Mutations in a nanobody designed against a BrnT family toxin

The target is a BrnT family toxin from Pseudomonadota, and the sequence used may be one domain of the protein. Its site spans several strands, the adjoining loops and a helical stretch near the C-terminus, and mixes hydrophobic side chains with charged ones, chiefly arginines.

Target sequence: MEFEWDPAKDEANRRKHGLSFFQAIRAFYGRPLTLPGREHNGELRSLTIGRIETLLVVSVVHTDRAGRTRLISARPASRRERELFHGFEAREN

Starting nanobody (VHH) sequence: QVQLVESVGGLVQPGDSLRLSCAASGPGFDNYVMAWFRQVPGKEREFVSHIFKNGITKYADSVEGRFTISRDSAKRTVYLQMNTLAPEDTAAYYCAALLLDLDDNDYELEIDSWGQGTLVTVSS

Folding the sequences together gives this model.
């Protein structure tokens, strides 16, 4: 899986959420939970919830760009997102 | 846009079970969160249950433990198994297709399409 992002968005995301897009890449490894979103202005975005550290689950908005995964935003998962993710992890254990 | 058709409901006795199905036609079934809502005449539609494509479910408190939602991607169909039915479960039941509306990590589940509704009556 290949990743890309706008460096300006990465810097803004780091300031806002304390998380760089490079750190967020790890959310796509292991068993991430990916939920597709509705299309807006020709762009189909998805939400990926994944574990990047033992105690850290993150939520990443992304889109497909010519076979690459373009990161749009990343933050620590909300309580609701963590609950959804933990339910997902528990099904196969 | 997906079109949704619910199975025929019915008249049942308290304690009975009933299974509803909802067939989807049109593109994109796998992208939807599928849901059931219900409406007692004169009241607002209320959430009953939804299910993500990966099988994760959520239920309203009033039906948890009694109702089970499931989906079959090959048949493009969602089901609601209703057990231990009571008179308060009497309502028109609606199938719905929902999408995540994503903007900068904020998301909402938004109704994209409704079914026509099917009446379930539990005698009192």
């Amino acid at each position: 899986m290949e990743f890309e992002w706008d460096p300006a968005k990465d810097e803004a995301n780091r300031r806002k959420h304390g998380l760089s897009f490079f750190q967020a890449i790890r959310a796509f490894y292991g068993r991430p939970l990916t939920l597709p979103g509705r299309e807006h202005n020709g762009e189909l975005r998805s939400l990926t919830i994944g574990r990047i550290e033992t105690l850290l689950v993150v939520s990443v908005v992304h889109t497909d760009r010519a076979g690459r995964t373009r990161l749009i935003s990343a933050r620590p998962a909300s309580r609701r997102e963590r609950e959804l993710f933990h339910g997902f992890e528990a099904r196969e254990n | 846009q997906v079109q949704l058709v619910e199975s025929v409901g019915g008249l049942v006795q308290p304690g009975d079970s009933l299974r509803l199905s909802c067939a989807a036609s049109g593109p994109g079934f796998d992208n939807y969160v599928m849901a059931w809502f219900r409406q007692v005449p004169g009241k607002e539609r209320e959430f009953v249950s939804h299910i993500f494509k990966n099988g994760i479910t959520k239920y309203a408190d009033s039906v948890e433990g009694r109702f089970t939602i499931s989906r079959d991607s090959a048949k493009r169909t969602v089901y609601l198994q209703m057990n231990t039915l009571a008179p308060e479960d009497t309502a028109a039941y609606y199938c719905a297709a929902l999408l995540l509306d994503l903007d900068d990590n904020d998301y909402e589940l938004e109704i994209d399409s409704w079914g026509q509704g099917t009446l379930v009556t539990v005698s009192s």

Residues are numbered sequentially along each chain, not by an antibody scheme, and belong to the nanobody unless marked as the target's. Structures and outcomes alike are computed, with each effect judged from a model of the interface and nothing measured in the laboratory. Each mutant is built on and compared with the template, the best design up to that point.

In the starting model, N31 of CDR1 lies against target P36, while F52, N54 and I56 of CDR2 cover target L33, L35, L84 and F88. CDR3, from L99 to Y107, runs from the loop around target R38, across the strands, to target R80 and E81.

L99P, in CDR3, is predicted to impair binding. L99 rests against target R38, whereas the proline mutant cannot be placed on the target with confidence. Proline restricts the backbone and may distort the segment that meets this target loop. The template is unchanged.

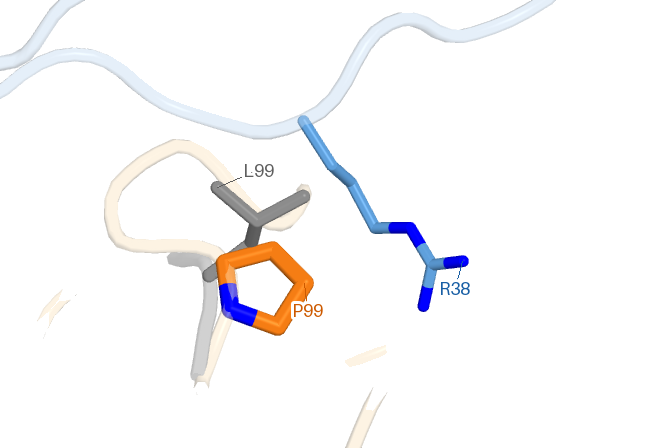
L99P beside target R38, with the mutant laid onto the template's pose, the old side chain in gray, the new one in orange and the target in blue. In every panel, a dashed line is a polar contact in that particular model; a bond that most other predictions lack is treated as absent in the text.

The CDR3 mutant L100V/N105K/Y107A is predicted to be deleterious and is set aside. In the template, L100 contacts target L35 and P36 and shares a main-chain hydrogen bond with target R38. N105 hydrogen bonds to target S73 and R75, and Y107 lies against target L47, R80 and E81. The mutant has no reliable pose. Removing a ring, shortening a hydrophobic side chain and placing lysine near an arginine could each contribute.

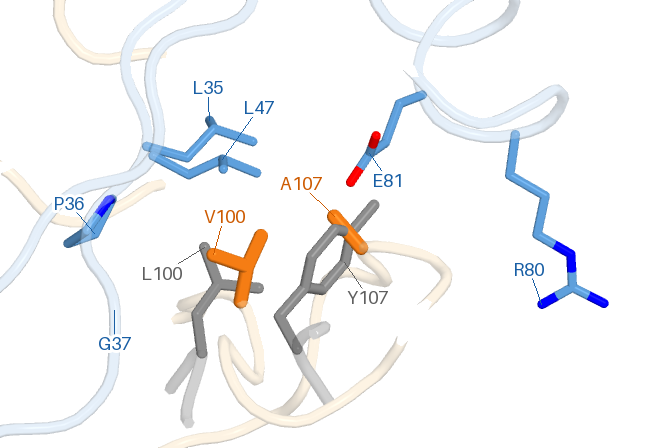
L100V and Y107A with target L35, P36, G37, L47, R80 and E81.

D103G, also in CDR3, is predicted to be beneficial and becomes the template. The aspartate only grazes target R45, and the glycine is similarly marginal, near target R45 and V61. Elsewhere, D101 stops leaning on target H40, and Y107 on target R80. The contacts do not explain the gain, although glycine may let the loop turn with less strain.

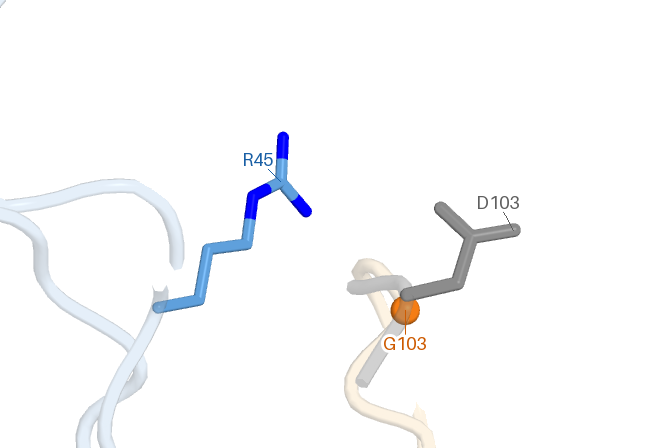
D103G next to target R45.

L100I/L102I is predicted to improve binding greatly, and both CDR3 mutations are carried forward. I100 retains the contact with target L35 and the main-chain bond to target R38. I102 still sits against target G37, R45, S46 and L47, giving up a backbone hydrogen bond to R45 but reaching target V61. Y107 regains target R80, while N31 and I56 lose target P36 and G87, respectively. Isoleucine favors an extended backbone and may fit the strand surface better, but neither mutation is tested alone.

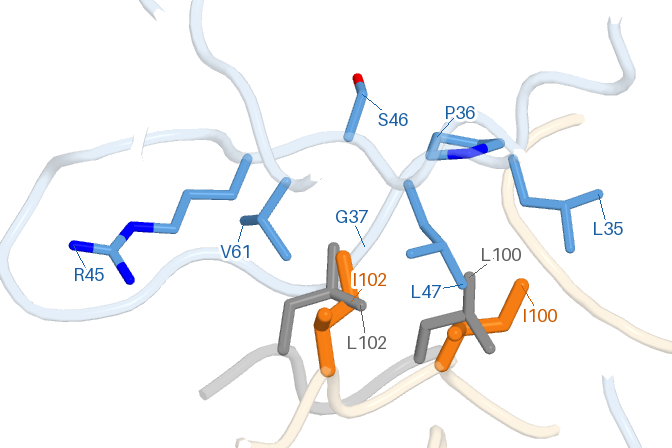
L100I and L102I among target L35, P36, G37, R45, S46, L47 and V61.

For I56H/I102Y, the predicted effect is deleterious, so the template stands. In CDR2, I56 touches target L84 and F88, but the more polar histidine keeps only L84. Y102 preserves the isoleucine's contacts and adds hydrogen bonds to the backbone of target L35, G37, R45 and L47. Among other rearrangements, Y107 leaves target L47 and E108 loses a salt bridge to target R80. The new hydrogen bonds apparently do not make up for these losses.

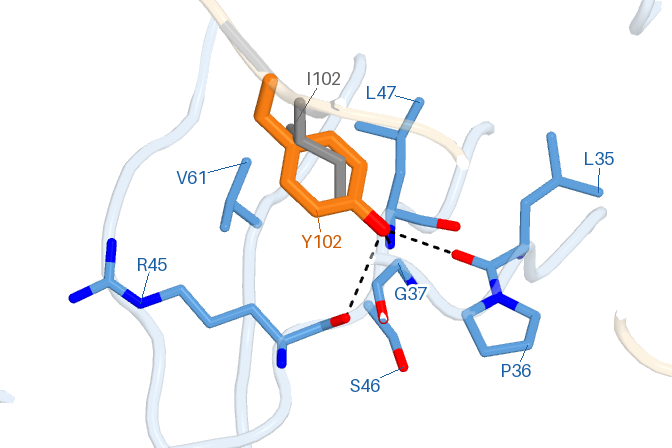
I102Y with target L35, P36, G37, R45, S46, L47 and V61.

I56F/D101N is predicted to impair binding and is not retained. Like histidine, F56 contacts target L84 but not F88, suggesting that a rigid ring suits this spot less well than a branched aliphatic chain. N101 stays against target R38 but lacks the aspartate's charge and its hydrogen bond to target H40. The salt bridge from E108 to target R80 also disappears. Either mutation could be responsible.

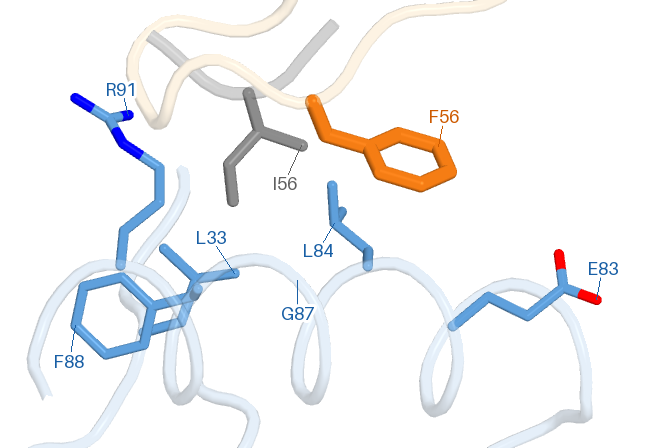
I56F facing target L33, E83, L84, G87, F88 and R91.

K53A, in CDR2, is predicted to be neutral, and the template keeps its lysine. Neither side chain makes a persistent contact with the target, which probably explains the tolerance. A salt bridge between E110 and target R38 is lost without evident cost.

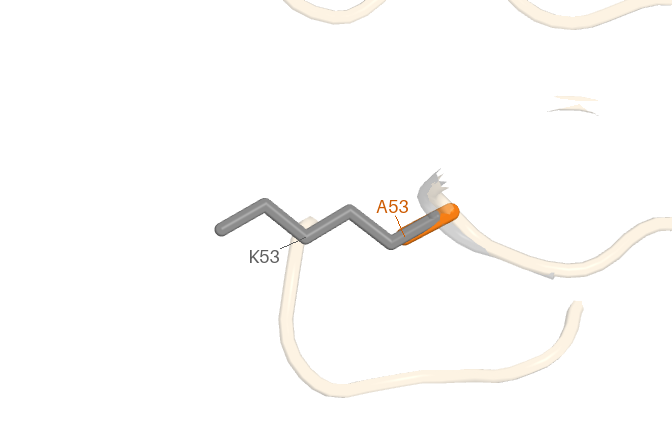
K53A, with no target residue close enough to be drawn.

The CDR2 pair N54P/T57A is predicted to improve binding and enters the template. N54 lies against target L33, whereas P54 has no lasting contact, and position 57 has none before or after. K53 gains a hydrogen bond to the backbone of target T34, and D101 loses its bond to target H40. With no new contact at either mutated position, the benefit may come from a change in the shape or stiffness of CDR2.

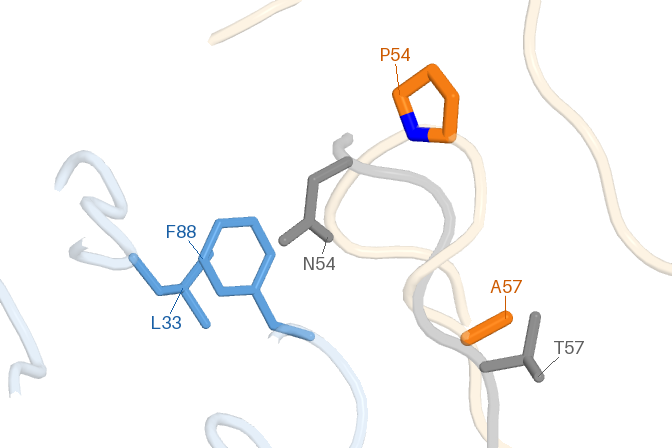
N54P and T57A, shown with target L33 and F88.

G103W is predicted to be strongly deleterious and is discarded. Glycine and tryptophan both merely brush target R75, so the contacts offer no explanation. Since glycine also outperforms aspartate here, this part of CDR3 probably needs backbone freedom or very little bulk.

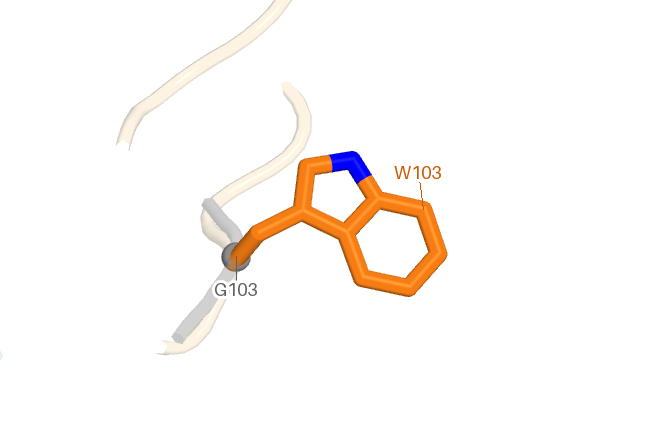
G103W, with no target residue within drawing range.

Y107F has a neutral predicted effect, and tyrosine is retained. Y107 rests on target L47, R80 and E81, with backbone hydrogen bonds to R80 and E81. F107 keeps the bond to R80 and lies against target L47, E81 and L84. The hydroxyl therefore appears dispensable when the ring is preserved.

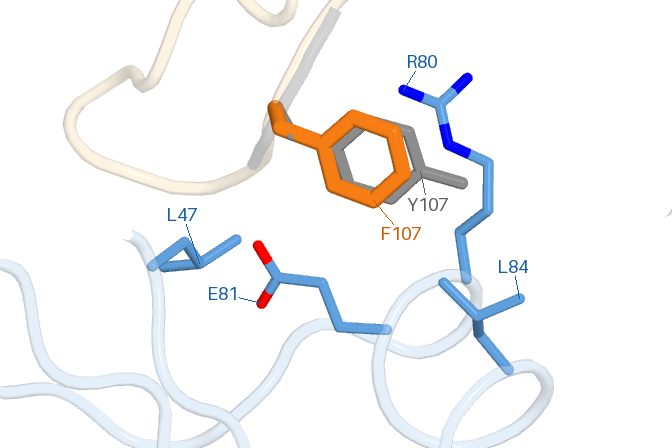
Y107F among target L47, R80, E81 and L84.

N31D/D106E is predicted to impair binding and is not adopted. The contact of N31 with target P36 becomes marginal with aspartate. In CDR3, E106 preserves the hydrogen bond to target S78 and the salt bridge to target R80, and avoids the close approach of D106 to the like-charged target E81. The cost may lie in placing a charge beside the nonpolar proline, although the longer side chain at 106 cannot be excluded.

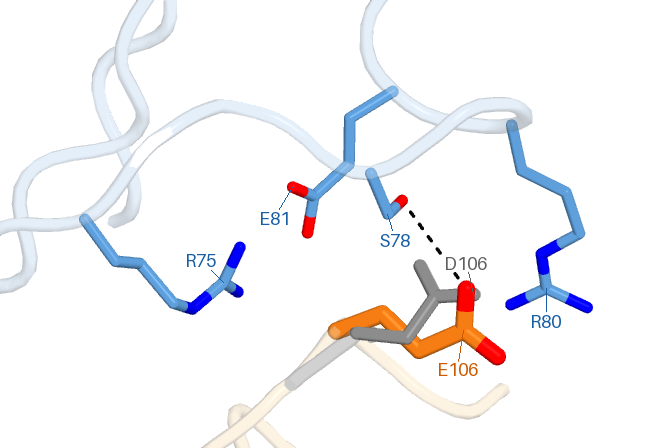
D106E near target R75, S78, R80 and E81.

A large deleterious effect is predicted for F52L/G55L in CDR2, leaving the template as it is. F52 bridges target L35 and L84, but the smaller leucine reaches only L35. L55 makes a fuller contact with target R91 than glycine does. In CDR3, D104 exchanges a salt bridge to target K16 for one to target R45 and loses its backbone bond to target R75, while D106 loses its bond to target S78. Both the missing ring and the replaced glycine are plausible causes.

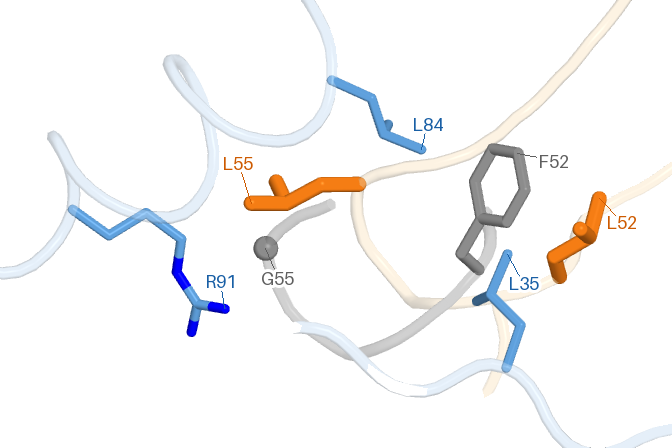
F52L and G55L with target L35, L84 and R91.

F52W is predicted to impair binding severely and is dropped. Tryptophan touches target L35 and L84, as phenylalanine does, and the only loss elsewhere is the salt bridge from E108 to target R80. These contacts hardly account for so large an effect. Taken with the leucine mutant, the result suggests a space closely matched to phenylalanine.

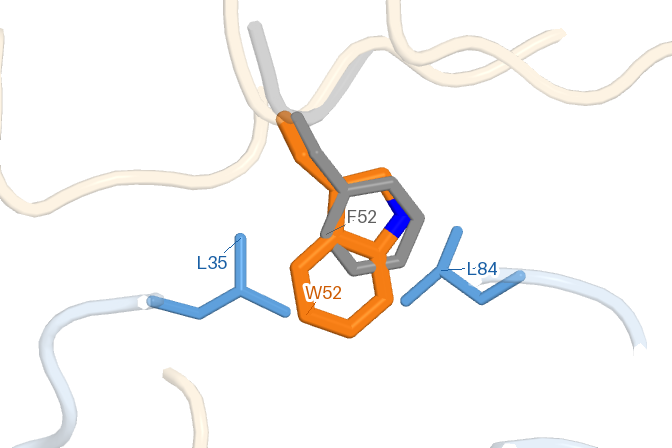
F52W against target L35 and L84.

I102Y/D106Y is predicted to be highly deleterious and is not kept. Y102 holds the isoleucine's contacts and adds a backbone bond to target R45. Y106 abandons the aspartate's partners, target S78 and R80, for target H40. The nanobody shifts on the target, and D104 and N105 both lose their backbone bonds to target R75. Removing the polar anchor at 106 may drive the shift, but Y102 also occurs in an earlier deleterious mutant and may share the responsibility.

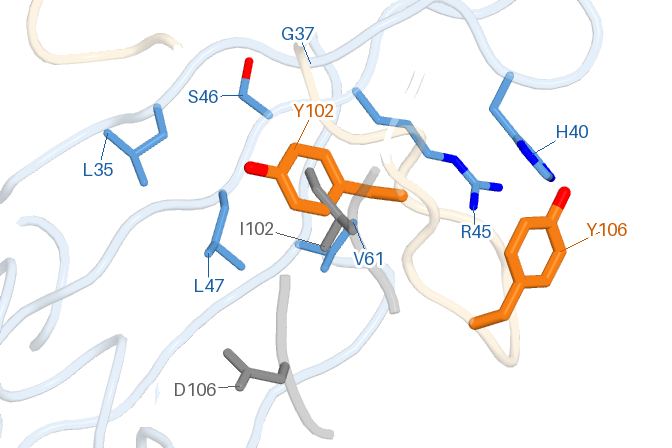
I102Y and D106Y with target L35, G37, H40, R45, S46, L47 and V61.

P54Q/I56L/E108K is predicted to be beneficial, and all three mutations pass into the template. Where proline has no stable contact, Q54 lies against target L33 and F88 and hydrogen bonds to the backbone of target T34, taking over from K53. L56 extends the isoleucine's coverage of target L84 and F88 to target L33 and R91. In CDR3, K108 forfeits the glutamate's salt bridge and scarcely meets target R80, while D104 and D106 lose their bridges to target K16 and R80. Broader CDR2 packing plausibly outweighs these losses, though the individual contributions are unresolved.

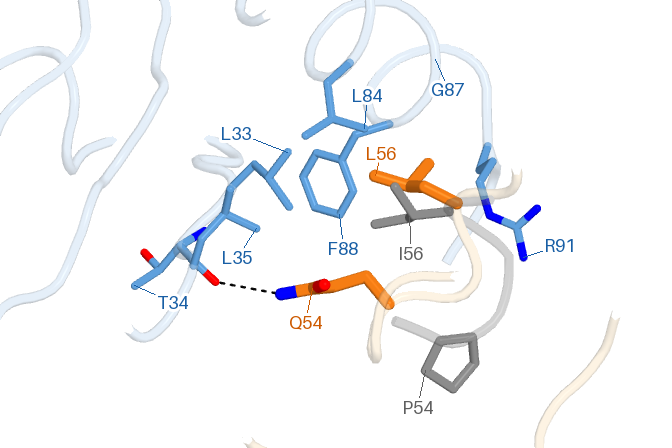
P54Q and I56L among target L33, T34, L35, L84, G87, F88 and R91.

I100Q is predicted to impair binding markedly, so isoleucine stays. Glutamine keeps the main-chain bond to target R38 and adds contacts with target L35 and P36. However, L56 loses target L33 and F88, and the backbone bond of D104 moves from target R75 to target S73. A polar amide against this nonpolar patch may be unfavorable and may unsettle the neighboring loops.

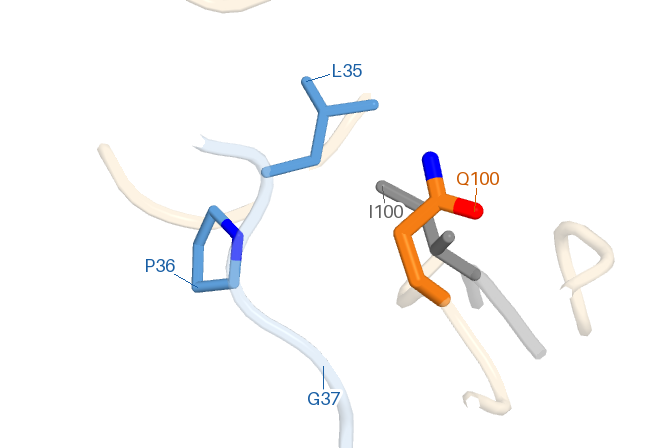
I100Q beside target L35, P36 and G37.

The best design overall carries N54Q, I56L, T57A, L100I, L102I, D103G and E108K. Its interface is modelled with confidence, and its predicted binding is much better than that of the starting nanobody.

Final sequence: QVQLVESVGGLVQPGDSLRLSCAASGPGFDNYVMAWFRQVPGKEREFVSHIFKQGLAKYADSVEGRFTISRDSAKRTVYLQMNTLAPEDTAAYYCAALLIDIGDNDYKLEIDSWGQGTLVTVSS

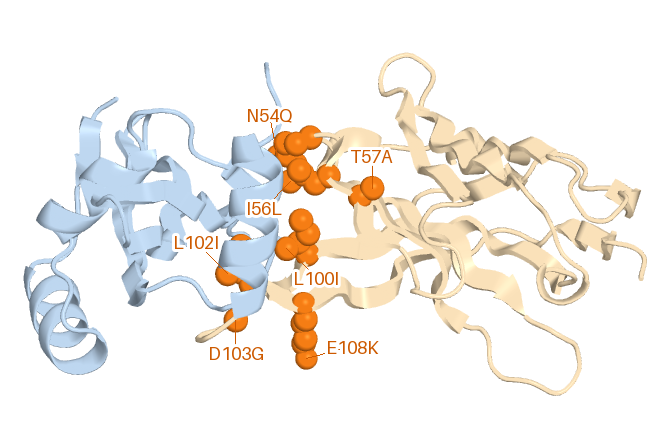
The final complex, with the target in pale blue, the nanobody in pale orange and the side chains that differ from the start as orange spheres.

The predictions favor a binder that covers the target's hydrophobic surfaces with closely fitting side chains. In CDR2, this means phenylalanine at 52 across target L35 and L84, glutamine at 54 reaching the backbone of target T34, and an aliphatic residue at 56 against target L84 and F88. In CDR3, they favor isoleucine at 100, bonded through its main chain to target R38, isoleucine at 102 against target L47 and V61, and glycine at 103. The rest of the loop is held by backbone bonds from 104 and 105 to target R75, aspartate at 106 beside target S78, and tyrosine or phenylalanine at 107 against target L47 and E81.

The changes most clearly disfavored are tryptophan at 52 or 103, proline at 99 and glutamine at 100. Rings at 56, 102 and 106 are also suspect, although they are tested only in combinations. Peripheral salt bridges appear expendable, and additional contacts or hydrogen bonds do not by themselves improve predicted binding.